Researcher: The target is a Cupin 2 conserved barrel domain protein from Dethiosulfovibrio.

Target sequence: MKDLFVDYSGVRPRLDNGDMVQKVLARGGKLMLAETAFPKKGAVLPDHSHDHEQVTYMVKGRLLFSVEGVRREIGPGDSVYIPANAVHGARVLEDGTVAVDAFTPQREDFLE

Starting binder: GLEEKLKELLNKIAKGDEEAFEELFELLEEAFDKAKSDEEKKELFQMFSSLSMDSPFTPKQLKRYAERLQEFQKNYEVVRSYLNAT

The two are predicted to dock like this:
């Protein structure tokens, strides 16, 4: 466990595909924090699932968020719990939307 | 047109129609094969990914739809970066 404190200015994106810029922030074996920025309204996060439990916190902008078919618009300060293996996805409703996700256990697939 | 056909197929899938499920992804594959650019392919994929957001699918149907999208992404590099992104 070498990086207890993460200096945001030094974090490189793990993913940058034009619709999403994702950065892995603080993490350990049982926890990971990741930030995803969405530059453009209209982008879709495809429905998917994973074994990890997830909590999403909205930093700015707006998402139409779906968990197991329950759909809600979420904006700054809102949060969402995604149970293990729950199908979830989202549509970006505002340019410059930013969300932070916490996962337990950490997403090993984000480290490859 | 295509949008009306997709709505029809989504309703059938919501009712458990396995052939409609396969037909939907056959349409995606055909459209992908005809697309003239990577940007058009990304737009098609985004449109198909959005279909479940407005659908009356049960959680089990949503899971199956998500699994099929993930399988599609594994086979088409241009959209692979969306795979399990969150």

Modeller: All structures and effects on binding here are computed predictions, not measurements.

Researcher: Binder Leu62 rests against the target's Glu68 and Val87. Any binding penalty from Leu62 to Tyr?

Modeller: None predicted, and no bonus either. Tyr trades Glu68 for target Asp47 and Gly69 and a hydrogen bond to Arg71, apparently an even exchange. The starting design remains the running best.

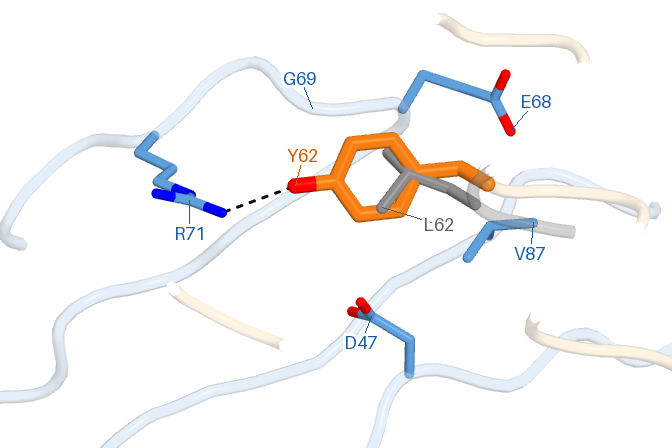
Binder Leu62 (gray) to Tyr (orange), with target residues in blue, including Asp47, Arg71 and Val87. These views use one predicted model apiece and draw its polar contacts as dashes; the text counts only contacts that most of the models share.

Researcher: Binder Ser49 touches target Pro46, which binder Gln73 only grazes. What happens with Ser49 to Leu plus Gln73 to Asp?

Modeller: Binding likely goes up, making this the running best. Leu spans target Val44 and Pro46, while Asp73 has no steady partner. Covering that nonpolar patch plausibly helps, though neither mutation is isolated.

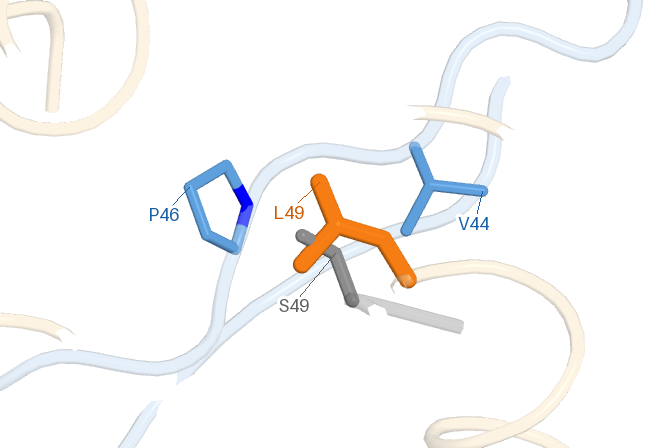
Binder Ser49 to Leu, with target Val44 and Pro46.

Researcher: Binder Ala85 touches target Met20, and its backbone hydrogen-bonds to Gln22. Would Ala85 to Arg compromise the hold?

Modeller: Yes, severely, the model predicts. Arg keeps the backbone bond but leaves Met20 for target Leu15 and sits near Arg14, where the positive charges probably repel.

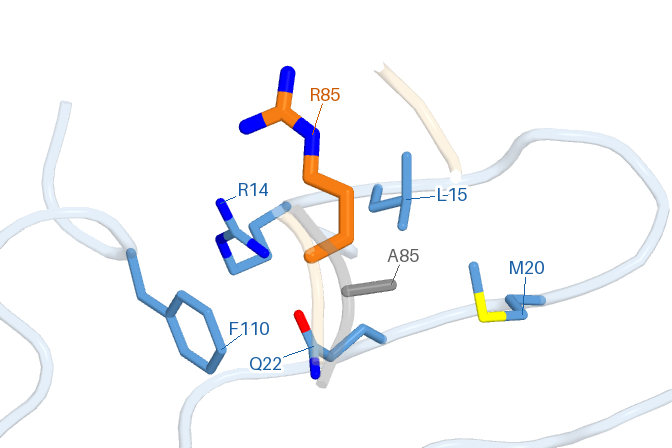
Binder Ala85 to Arg, with target Arg14, Leu15, Met20 and Gln22.

Researcher: Binder Leu69 skims target Pro46 and Asp47. Binder Tyr82 contacts Asn17, Asp19, Met20 and Pro46, hydrogen-bonding to Asp19. Any penalty from Leu69 to Arg with Tyr82 to Ile?

Modeller: Yes, a large predicted one, and the binder cannot be placed reliably. Losing Tyr's ring and hydroxyl could explain it, but so could the new charge.

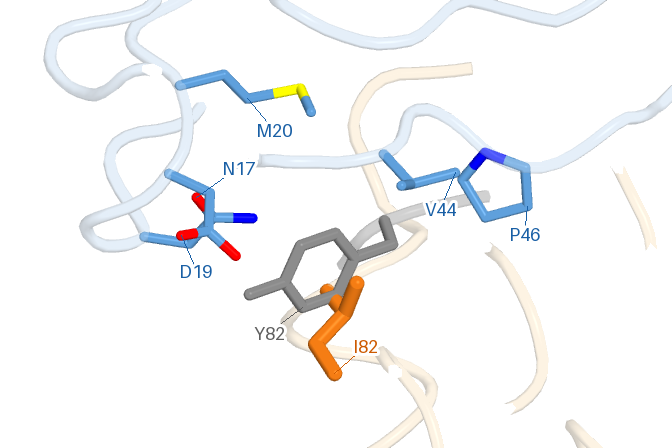
Binder Tyr82 to Ile, with target Asn17, Asp19, Met20 and Pro46.

Researcher: Binder Leu49 covers target Val44 and Pro46. What happens in the Leu49 to Met design?

Modeller: Binding likely drops sharply. Met touches the same pair, so its contacts don't explain the drop. Perhaps branched Leu fits more snugly than flexible Met.

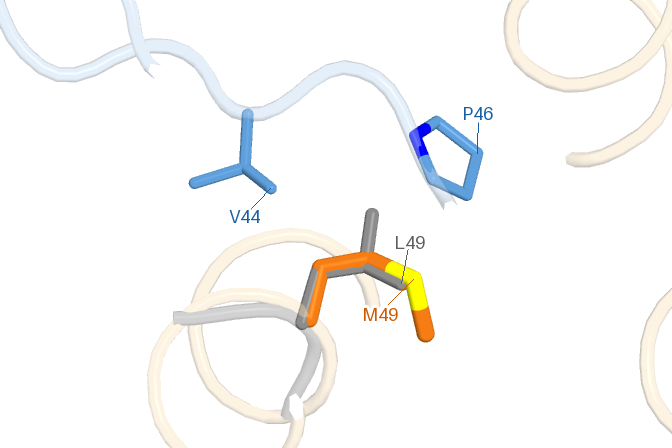
Binder Leu49 to Met, with target Val44 and Pro46.

Researcher: Binder Leu83 lies against target Pro46 and His48. Would Leu83 to Tyr loosen the grip?

Modeller: Yes, it likely would. Tyr keeps both partners, but binder Tyr65 loses target Asp47. The bulkier ring may shift neighbouring packing.

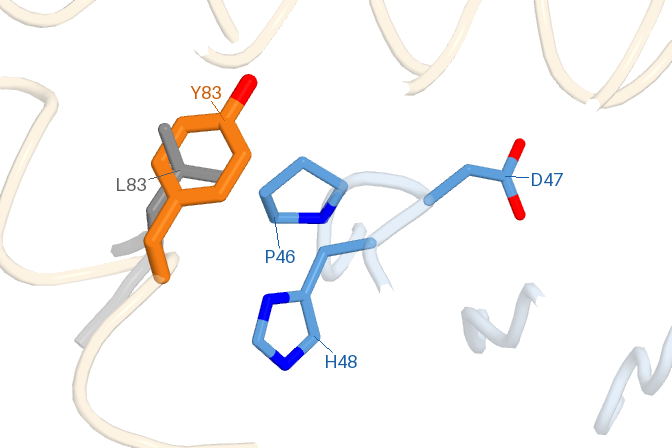
Binder Leu83 to Tyr, with target Pro46, Asp47 and His48.

Researcher: Binder Leu62 now touches target Asp47, Glu68 and Val87, and binder Ser81 hydrogen-bonds to Asn17. Any cost to Leu62 to Tyr with Ser81 to Phe?

Modeller: A heavy one is predicted, with no dependable docking arrangement. Tyr62 was tolerated in the starting design, so suspicion falls on Phe81, which is bulky and lacks Ser's hydroxyl. This pairing cannot prove that.

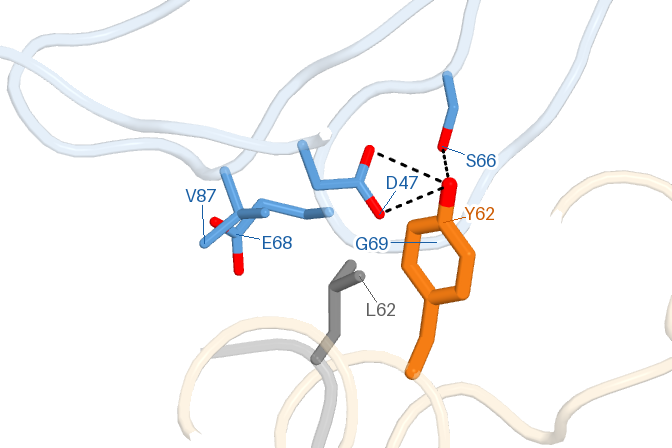
Binder Leu62 to Tyr, with target Asp47, Glu68 and Val87.

Researcher: Binder Tyr65 leans on target Asp47. What does Tyr65 to Trp do to binding?

Modeller: It likely falls steeply. Trp hardly reaches Asp47, and binder Leu62 loses that contact too. The larger ring probably fits poorly.

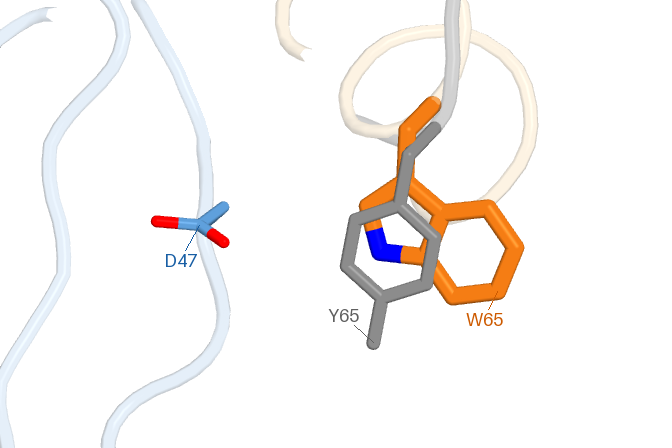
Binder Tyr65 to Trp, with target Asp47.

Researcher: Binder Tyr82 hydrogen-bonds to target Asp19 amid Asn17, Met20 and Pro46. Would Tyr82 to Phe compromise the hold?

Modeller: Yes, greatly, by prediction. Phe still touches Asp19 and Pro46 but loses the hydrogen bond, Asn17 and Met20. Only a hydroxyl is removed, suggesting that it anchors the ring against this target loop.

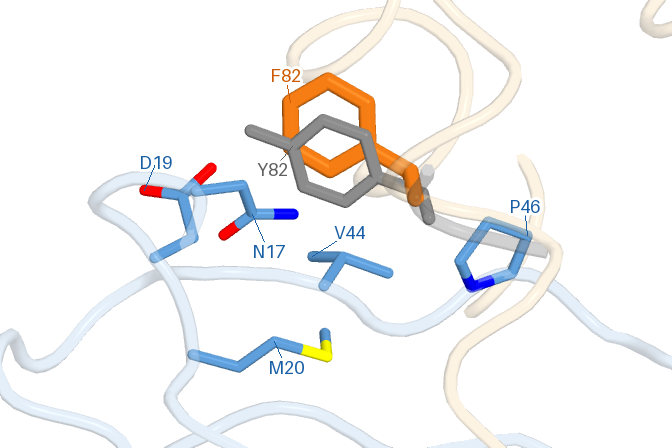
Binder Tyr82 to Phe, with target Asn17, Asp19, Met20 and Pro46.

Researcher: Binder Ser50 hydrogen-bonds to target Arg91 through both side chain and backbone. Any penalty from Ser50 to Asp?

Modeller: Yes, one is predicted, although Asp forms a salt bridge with Arg91 and touches target Val44. Binder Asp54 already pairs with Arg91, so another charge may not repay the cost of shedding water.

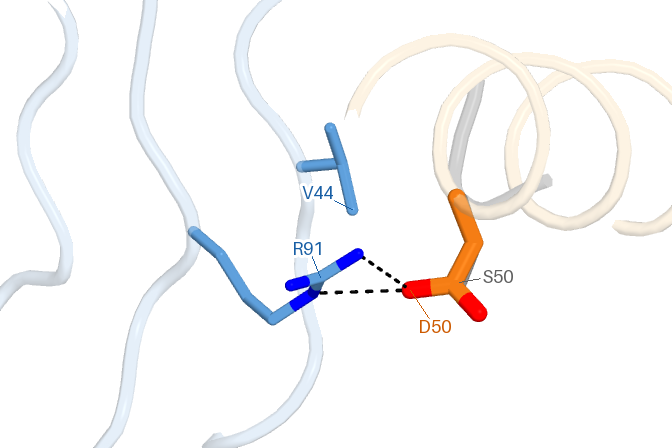
Binder Ser50 to Asp, with target Val44 and Arg91.

Researcher: Binder Met53 contacts target Val44, Ala90 and Arg91, with a backbone hydrogen bond to Arg71. What happens with Met53 to Phe?

Modeller: Binding likely rises, and this becomes the running best. Phe keeps those contacts and adds packing against target Leu64, Ser66 and Arg71. A broad, rigid ring probably covers these strands more fully.

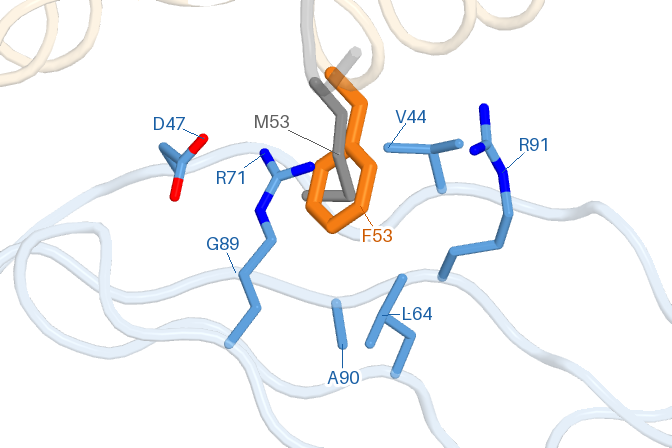
Binder Met53 to Phe, with target Val44, Leu64, Arg71, Ala90 and Arg91.

Researcher: Binder Ala35 has no steady target partner. Binder Thr86 touches Leu45 and His48, hydrogen-bonding to His48 and, through its backbone, Arg107. Would Ala35 to Leu with Thr86 to Ile weaken the hold?

Modeller: Yes, probably. Ile retains only Leu45, and Leu35 stays off the interface. The lost hydrogen bonds may matter, but Leu35 could also affect the binder's fold.

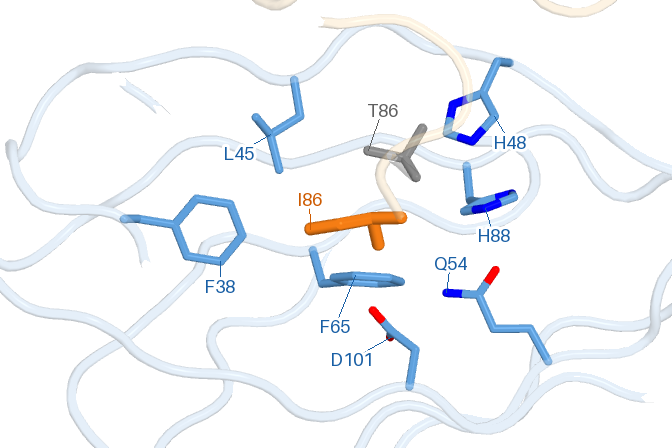
Binder Thr86 to Ile, with target Leu45, His48 and His88.

Researcher: Back to binder Leu62, against target Asp47, Glu68 and Val87. Any penalty from Leu62 to His?

Modeller: Yes, the model expects one. His hydrogen-bonds to Asp47 and touches target Gly69, but leaves Glu68 and Val87. The polar bond apparently doesn't make up for the lost packing.

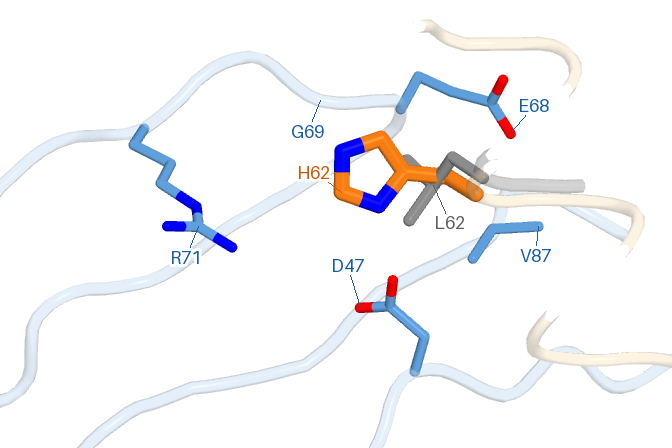
Binder Leu62 to His, with target Asp47, Glu68, Gly69 and Val87.

Researcher: Binder Ser50 bonds to target Arg91, while binder Asp73 has no lasting contact. What happens with Ser50 to Asn plus Asp73 to Met?

Modeller: Binding likely stays put, so neither is kept. Asn retains the Arg91 bonds, touches target Val44 and bonds to Gly42's backbone, and Met reaches Pro46. Contacts lost with target Asn17 and Asp47 may offset those gains.

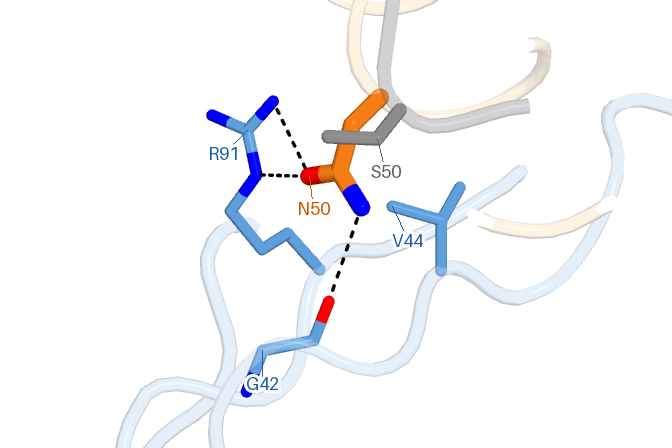
Binder Ser50 to Asn, with target Gly42, Val44 and Arg91.

Researcher: Binder Lys42 hydrogen-bonds to target Asn17's backbone, and binder Thr86 engages Leu45, His48 and Arg107. Would Lys42 to Arg with Thr86 to Ile compromise the hold?

Modeller: Unlikely; it probably stays the same, and the running best stands. Arg only brushes target Asn17 and Asp19. This time Ile keeps the backbone bonds to His48 and Arg107 and contacts Leu45, Pro46 and His48, suggesting those bonds matter more than Thr's hydroxyl.

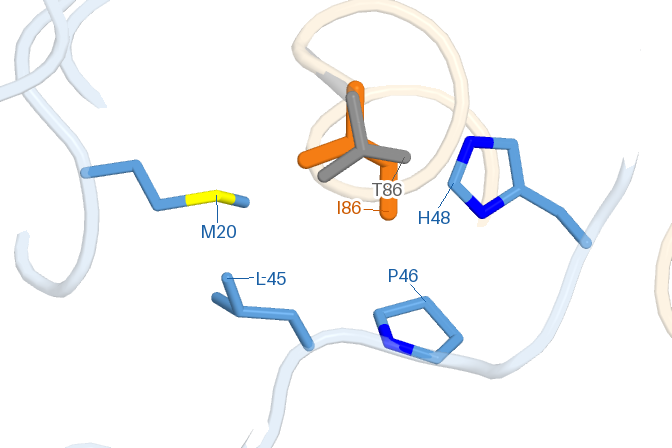
Binder Thr86 to Ile, with target Leu45, Pro46 and His48.

Researcher: Any penalty from binder Leu62 to Met, given Leu's contacts with target Asp47, Glu68 and Val87?

Modeller: Yes, a predicted penalty. Met keeps Val87 and gains target Gly69 but loses both acidic residues. Being nonpolar is apparently not enough, and shape may count too.

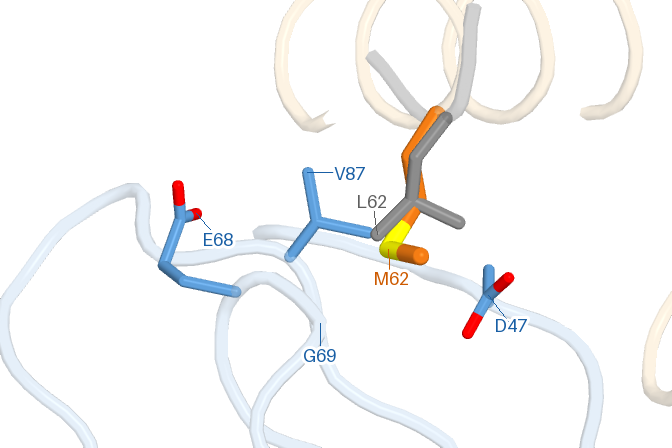
Binder Leu62 to Met, with target Asp47, Glu68, Gly69 and Val87.

Researcher: Binder Tyr65 sits against target Asp47. What happens in the Tyr65 to Phe design?

Modeller: Binding likely goes down. Phe makes no steady target contact. Since Trp also fares poorly, Tyr's size and polar tip together seem to suit this spot.

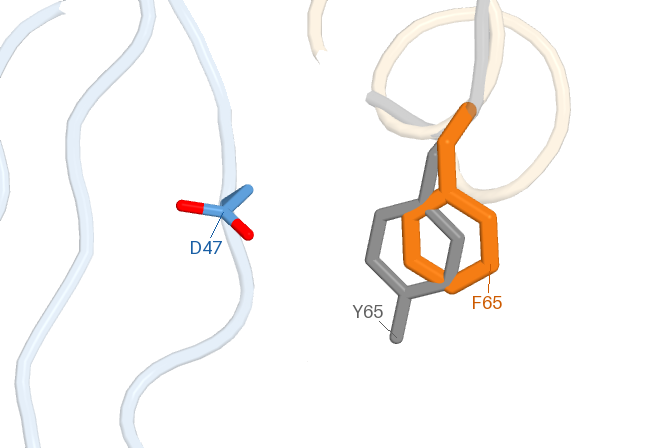
Binder Tyr65 to Phe, with target Asp47.

Researcher: Which design is best overall?

Modeller: The one carrying Ser49 to Leu, Gln73 to Asp and Met53 to Phe. It is predicted to bind far better than the start, with a confidently modelled interface.

Final binder: GLEEKLKELLNKIAKGDEEAFEELFELLEEAFDKAKSDEEKKELFQMFLSLSFDSPFTPKQLKRYAERLQEFDKNYEVVRSYLNAT

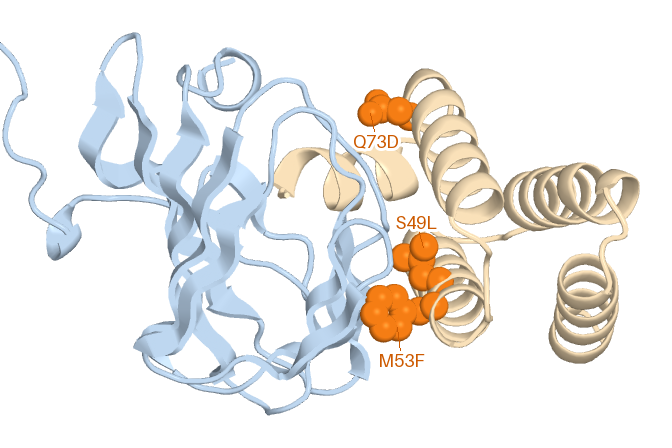
The final complex, with the target pale blue, the binder pale orange and side chains that differ from the start as orange spheres.

Researcher: What does this target want from a binder?

Modeller: The predictions favor well-fitted nonpolar side chains: Phe53 across the target's Leu64, Ala90 and Arg91, Leu49 over Val44 and Pro46, Leu62 against Val87, and Leu83 beside Pro46 and His48. They also favor Tyr82 bonding to target Asp19, Tyr65 against Asp47, a neutral polar residue at binder position 50 facing Arg91, small Ala85 by Met20, and backbone bonds from binder position 86 to His48 and Arg107.

They argue against positive charge near target Arg14 and, in the binder, against Asp at 50, Met at 49 or 62, His at 62, larger rings at 65 or 83, and removing the hydroxyl from Tyr65 or Tyr82. A new hydrogen bond or salt bridge alone does not ensure stronger predicted binding.